Reading a binder interface on GTP cyclohydrolase 1

The most distinctive residue of this site is a proline, set in a target strand among leucine, phenylalanine and isoleucine. The target is GTP cyclohydrolase 1, the enzyme that begins the conversion of GTP into folate- and biopterin-type cofactors. The binder is a small helical protein of 64 residues. Nothing here comes from the lab: the structures are computed, and each effect is called from how favorably a structure prediction model rates the interface.

Target sequence: MMDKDRIEKAVREILIGIGEDPDREGLIETPKRVAEMYEEIFAGLHKNPLDDVKKFHEEHDNGMIIVKDIPVYSMCEHHLLPFIGVAHVVYIPGGNEVLGLSKLARIVDTVAKKPQLQERLCNEIADVILEAVNSKGIAVVIEAEHLCMTMRGIRKPGSKTVTSALRGLMKTDSQIRMEAISLINGRGL
Starting design: GGSSAAAFFVFLLEFQYYFFSGKLEEFKKYVDEYLKKNKVSERQKLVIEKALEWTRAYSEYKNQ

Computed backbone of the complex, before any changes:
Amino acid sequence: MMDKDRIEKAVREILIGIGEDPDREGLIETPKRVAEMYEEIFAGLHKNPLDDVKKFHEEHDNGMIIVKDIPVYSMCEHHLLPFIGVAHVVYIPGGNEVLGLSKLARIVDTVAKKPQLQERLCNEIADVILEAVNSKGIAVVIEAEHLCMTMRGIRKPGSKTVTSALRGLMKTDSQIRMEAISLINGRGL
Amino acid sequence: GGSSAAAFFVFLLEFQYYFFSGKLEEFKKYVDEYLKKNKVSERQKLVIEKALEWTRAYSEYKNQ
Repeated sequence: MMDKDRIEKAVREILIGIGEDPDREGLIETPKRVAEMYEEIFAGLHKNPLDDVKKFHEEHDNGMIIVKDIPVYSMCEHHLLPFIGVAHVVYIPGGNEVLGLSKLARIVDTVAKKPQLQERLCNEIADVILEAVNSKGIAVVIEAEHLCMTMRGIRKPGSKTVTSALRGLMKTDSQIRMEAISLINGRGL
Repeated sequence: GGSSAAAFFVFLLEFQYYFFSGKLEEFKKYVDEYLKKNKVSERQKLVIEKALEWTRAYSEYKNQ
């Protein structure tokens, strides 16, 4: 699937293009290292995030389920530089189907392992979960720091970009939406 | 001239490798060597500090 030899050649050409000597001791292994890194960080590029999802059938009182602080490590497609942060997920099960906590983290990880935009990542996570459990409502909030903005001086170091995606009752019912937001913004958030 | 900008671009490629591989100790060594060979601007210092912070966090996450 991934053509590592082609990636290695491309990285070598980038080094030549910026005026470096790709054969010097410090750079001789760089093309290989970048290709190895891309194989790992783009491992989700051709995966369906639902393929690894197991559902549990449990009685549920139709309350909200919240999972906070799910790690996000992804690559911004604008500059191919990383962004990191956390995702918060609140959903209302559509019936007796709920996701295990580790499966939510796996969904986030799979969708994040490709060239991304934070807003798109946020919406894709919401859509995957909505389909997986036929949810009555979903809120996904991502807060992340982008290296490209820090490096270019556009933002202060430590600044976070916050995006959200709302589906179902979270989008249409203001009381339910406010409850979900309150759960995400709990103490210390 | 221009070697400083090219050196920092290479730093960013190497950082991404160490960061996504979770190789904190190797990255620390790379940063030490980089700082011996290159003068860095104040903005570059901030990026290097952030890169070390991020690599530490990811290393902990990846090794759980």

The proline is Pro82 of the target. Around it lie Leu80, Leu81, Phe83 and Ile84, with Met37 and Ile41 on a nearby helix. Charge sits further out, at the target's Arg33 and Glu145. The binder meets this surface with its helix 1 and helix 3. Each question below changes the current lead, meaning the best design so far; try to answer before reading on.

1. Lys50 of the binder sits in helix 3, near a negatively charged part of the target. What happens if the design reverses its charge with K50E?
Result: Predicted affinity is essentially unchanged, and the starting design stays the current lead. Lys50 packs on the target's Glu145 and forms a salt bridge with it. Glu50 gives that up and places like charge near Glu145, but it packs on the target's Leu147, Thr150 and Pro157 and hydrogen-bonds to Thr150. The new contacts probably offset the lost attraction.

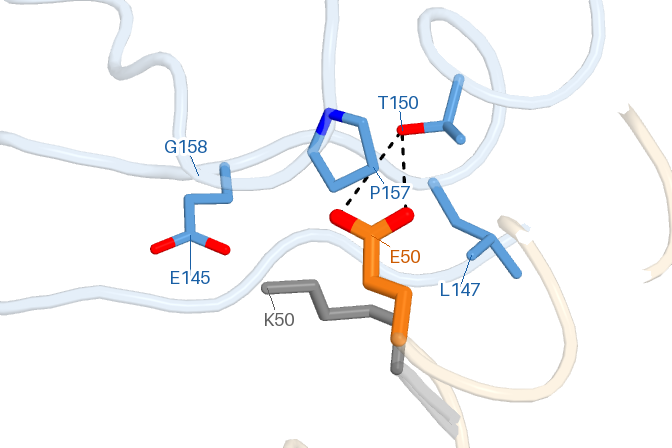
Close-up of K50E, with the old side chain in gray, the new one in orange and target residues, including Glu145, Leu147, Thr150 and Pro157, in blue. In every panel, a dashed line is a polar contact in that particular model; the text counts only contacts that most of the models share.

2. Leu12 lies mid-way along helix 1 and Ser21 near its end. What does the paired replacement L12Y and S21H do?
Result: The design is predicted to bind worse, so it is set aside. Leu12 packs on the target's Met151, while Ser21 makes no steady contact with the target. Neither new side chain is placed reliably by the model, so there are no new contacts to interpret. Tyrosine is larger and more polar than leucine, which may suit this greasy spot poorly, but the pair was changed together and the blame cannot be divided.

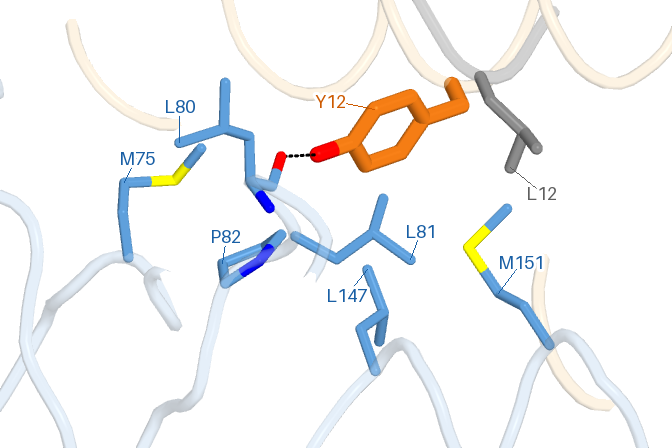
Close-up of L12Y beside target residues including Leu81, Pro82, Leu147 and Met151.

3. Phe20 is near the end of helix 1. How does the design respond to a bigger aromatic side chain, F20W?
Result: Predicted affinity rises sharply, and F20W is carried into the current lead. Phe20 packs on the target's Met37, Ile41, Met75 and Pro82. Trp20 keeps all four and adds Tyr73 and Ser74. Elsewhere, the binder's Gln16 gains a hydrogen bond to the backbone of the target's Leu80 and Lys50 gains packing on Leu147, while Phe19 loses Ile84. The likeliest reason is the larger aromatic surface of tryptophan.

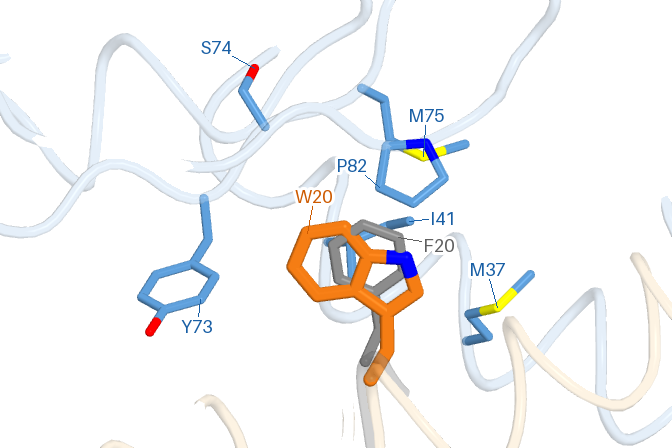
Close-up of F20W with target residues Met37, Ile41, Tyr73, Ser74, Met75 and Pro82.

4. The lead now has Trp20. What if the design swaps it for another aromatic with W20Y, and also makes A57N in helix 3?
Result: This is expected to be a much weaker binder, and the lead stands. Trp20 covers six target residues, from Met37 and Ile41 across to Pro82, whereas Ala57 only grazes Tyr73. The model gives no dependable position for either new side chain. Tyrosine is smaller than tryptophan and carries a polar hydroxyl, a plausible handicap here, though A57N may share in the loss.

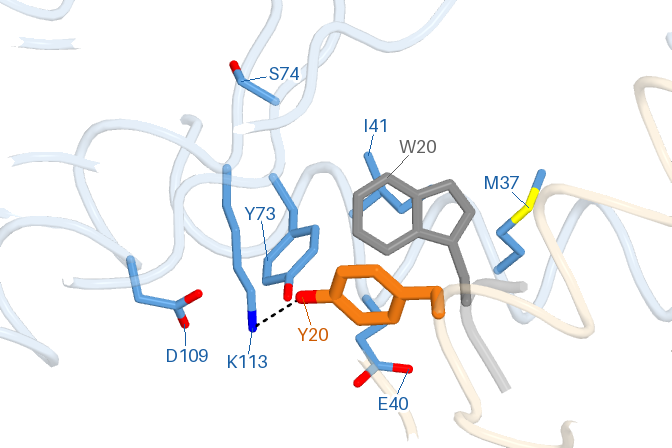
Close-up of W20Y with target residues including Met37, Ile41, Tyr73 and Ser74.

5. Glutamate returns at position 50, this time with Trp20 present and with a second helix 3 replacement: K50E plus A57Q. Does the company matter?
Result: The pair is predicted to boost binding, and both replacements join the current lead. Glu50 again trades the salt bridge with the target's Glu145 for packing on Thr150 and Pro157 and a hydrogen bond to Thr150, keeping Leu147. Gln57 brushes Tyr73, as Ala57 does, and also Ile84. K50E alone made no real difference in the starting design, but A57Q is never tried alone, so the gain belongs to the pair in this setting.

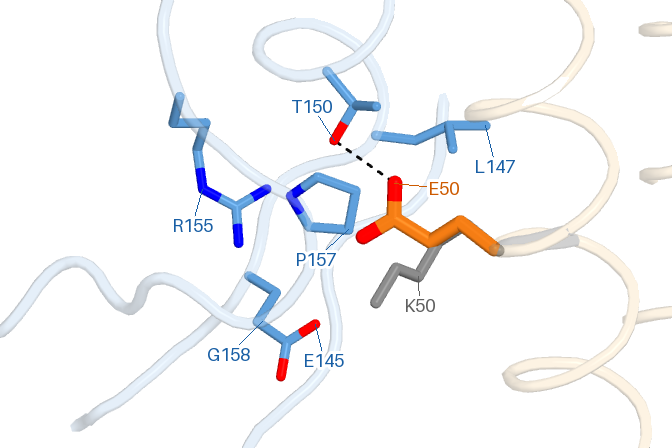
Close-up of K50E with target residues including Glu145, Leu147, Thr150 and Pro157.

6. Phe9 is in the first half of helix 1 and Phe19 towards its end. What follows from F9Y and F19R together?
Result: Predicted affinity falls steeply, and the lead is kept. Phe9 packs on the target's Ile14 and Ile18, and Phe19 on Pro82. Neither replacement settles into a trustworthy position in the model. Both bring polarity to hydrophobic contacts, and arginine adds a full charge, which probably costs something; which change hurts more is unknown.

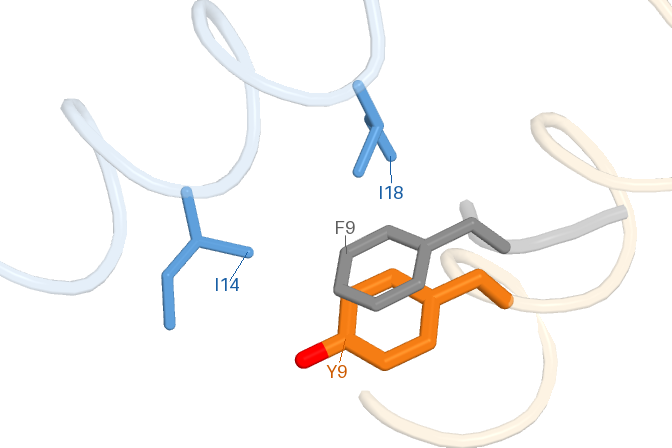
Close-up of F9Y with target residues Ile14 and Ile18.

7. Two tryptophans, Trp20 in helix 1 and Trp54 in helix 3, are replaced at once by W20Y and W54I. Can the design manage without them?
Result: The change is predicted to diminish binding greatly, so both tryptophans remain in the lead. Trp20 packs on six target residues, and Trp54 on another six: Pro82, Phe83, Ile84, Glu145, His146 and Leu147. The new side chains have no reliable modelled placement. Both are smaller than tryptophan, so lost contact area is a reasonable guess, without a separate share for each.

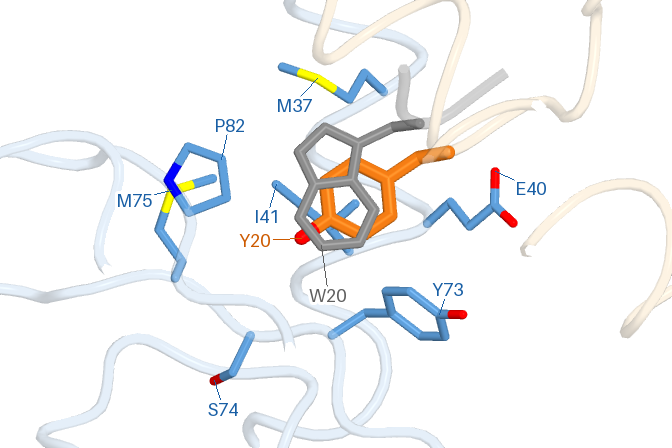
Close-up of W20Y with target residues including Met37, Ile41, Tyr73, Met75 and Pro82.

8. Tyr17 of the binder sits in the second half of helix 1. Does a smaller aromatic ring, Y17H, alter the design's prospects?
Result: There is no real change in predicted affinity, and Tyr17 stays in the lead. Tyr17 packs on the target's Arg33, and His17 does the same. An aromatic ring of either size seems to serve at this place.

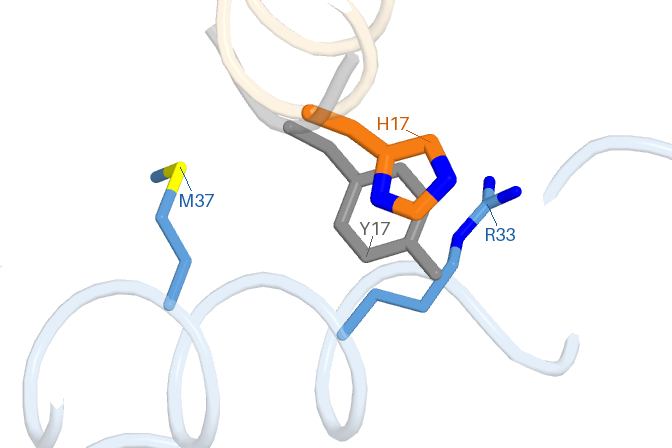
Close-up of Y17H with target residues Arg33 and Met37.

9. Phe15 is in the middle of helix 1. What if the design keeps a hydrophobic side chain there but drops the ring, with F15L?
Result: The design is expected to be a far weaker binder, and it is not adopted. Phe15 packs on the target's Pro82 and Leu147; Leu15 holds no steady contact with the target. The binder's Gln16 also loses its hydrogen bond to the backbone of Leu80. Leucine is smaller and not aromatic, so it probably fails to fill the space.

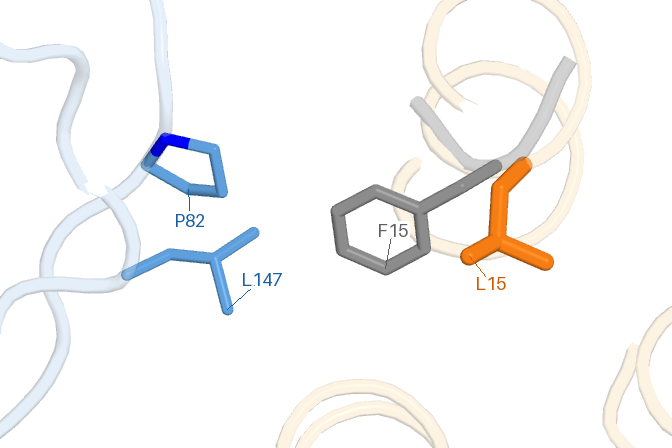
Close-up of F15L with target residues Pro82 and Leu147.

10. Position 20 comes up again, now by itself. With the other changes in the lead kept, what does W20F do?
Result: Predicted affinity drops by a large margin, and Trp20 stays. Phe20 still packs on the target's Met37, Ile41, Met75 and Pro82 but gives up Tyr73 and Ser74. Gln16 loses its hydrogen bond to the backbone of Leu80, although Phe19 gains Ile84. This single replacement supports the view that tryptophan's extra size counts here.

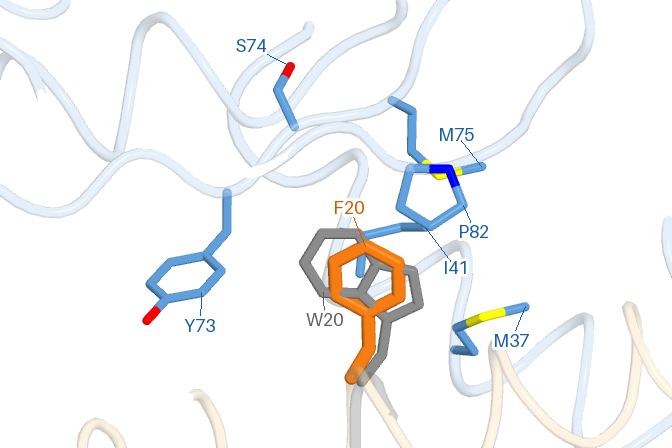
Close-up of W20F with target residues Met37, Ile41, Tyr73, Ser74, Met75 and Pro82.

11. Leu12, mid-helix 1, is replaced by a larger and fully hydrophobic side chain, L12F. Is more grease better?
Result: The design is predicted to bind much worse, so Leu12 is retained. Phe12 keeps the target's Met151 and even adds Leu147. Yet the binder's Ala6 loses Ile18 and Val47 loses Leu147, while Leu13 gains Thr30. Phenylalanine may simply be too big for this spot, though the contacts alone do not account for so large a fall.

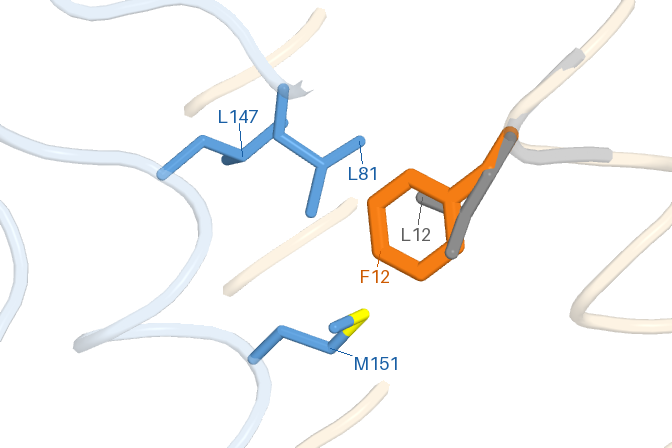
Close-up of L12F with target residues Leu81, Leu147 and Met151.

12. Gln16 in helix 1 becomes histidine while position 50 in helix 3 reverts to lysine: Q16H and E50K. What is the combined effect?
Result: Predicted affinity falls heavily, and the lead keeps Gln16 and Glu50. His16 retains the hydrogen bond to the backbone of the target's Leu80 but exchanges packing on Met37 and Pro82 for Met75 and Leu81. Lys50 regains its salt bridge with Glu145 and loses Thr150 and Pro157. The restored charge pairing evidently does not rescue the design, but the two effects cannot be separated.

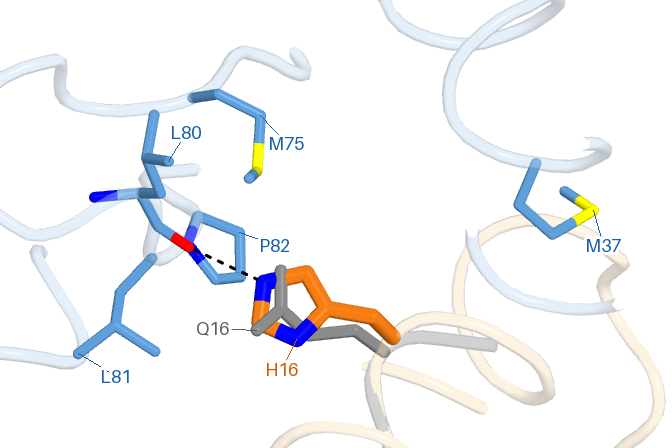
Close-up of Q16H with target residues Met37, Met75, Leu80, Leu81 and Pro82.

13. Ala5 stands at the beginning of helix 1. What might the replacement A5P do?
Result: It is predicted to bind better, and A5P enters the current lead. Neither Ala5 nor Pro5 has a steady contact with the target, and no other contact changes, so the interface offers no explanation.

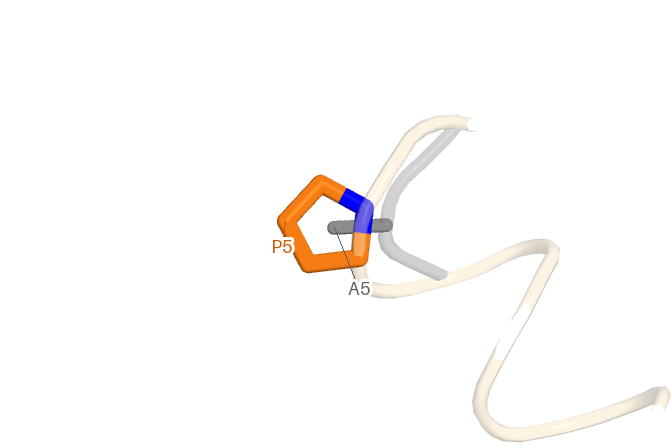
Close-up of A5P, where no target residue is close enough to be drawn.

14. Leu13 in helix 1 and Trp54 in helix 3 are replaced together by L13Q and W54Y. Is a tyrosine enough at position 54 in this design?
Result: This pairing is expected to make a much weaker binder, and the lead is unchanged. Leu13 only skims the target's Leu15, Thr30 and Val34, while Trp54 packs broadly from Pro82 to Leu147. The model cannot place either new side chain with confidence. Tyrosine's smaller size and added polarity may matter, but L13Q also introduces polarity, and the two are not tested apart.

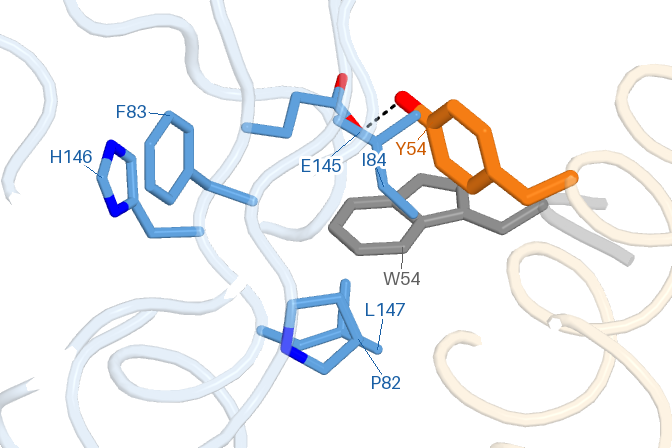
Close-up of W54Y with target residues Pro82, Phe83, Ile84, Glu145, His146 and Leu147.

15. Two neighbors in helix 3 change their hydrophobic shapes: L46V and V47M. Does the design tolerate the reshuffle?
Result: Binding is predicted to be worse, so Leu46 and Val47 stay. Val46 still packs on the target's Pro157, as Leu46 does. Met47 keeps Met151 but loses Leu147 and Thr150, and the binder's Arg43 loses Met151, Arg152 and Gly153. Altered side chain size probably disturbs the packing, with no way to say which replacement is responsible.

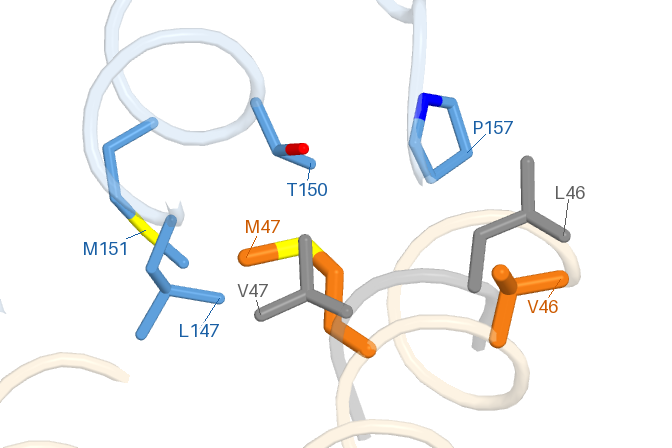
Close-up of V47M and L46V with target residues Leu147, Thr150, Met151 and Pro157.

The best design overall is the lead after A5P. It carries A5P, F20W, K50E and A57Q, and is predicted to bind far better than the starting design.

Final design: GGSSPAAFFVFLLEFQYYFWSGKLEEFKKYVDEYLKKNKVSERQKLVIEEALEWTRQYSEYKNQ

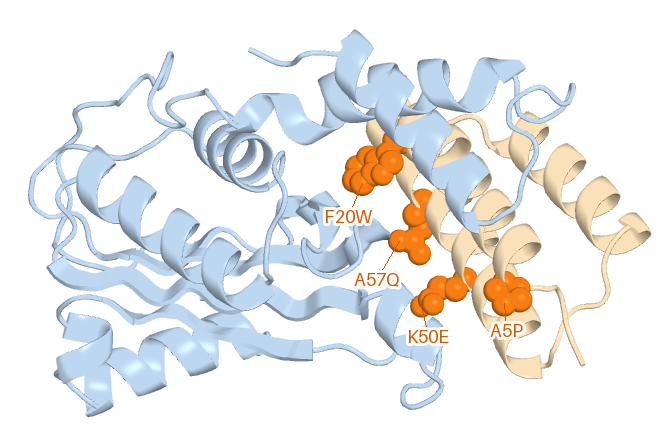
The whole final complex, with the target in pale blue, the binder in pale orange and the side chains that differ from the start as orange spheres.

What does this target want from a binder? The predictions favor broad aromatic cover around the target's Pro82. Position 20 carries the clearest lesson: tryptophan is favored over phenylalanine in both direct comparisons, and tyrosine fares badly in two mixed designs. Position 15 favors phenylalanine over leucine. Trp54 looks valuable too, although its replacements were always tested with others, and the same caution covers Phe9 and Phe19.

Size has limits. At position 12, beside the target's Met151, leucine is favored over the larger phenylalanine, and tyrosine also does poorly in a pair. Leu46 and Val47 are best left as they are, on the evidence of one double change. Position 17, against the target's Arg33, accepts tyrosine or histidine.

At position 50, the predictions do not require a positive charge opposite the target's Glu145. Glutamate, which reaches Thr150 and Pro157, is neutral alone in the starting design and part of a better pair later. Gln16, which reaches the backbone of Leu80, is worth keeping, though its only test was a mixed one. The changes to avoid are smaller side chains at positions 15 and 20 and, more tentatively, polar or charged ones where the binder meets hydrophobic target residues. A5P is a reminder that a predicted gain can come without any visible contact.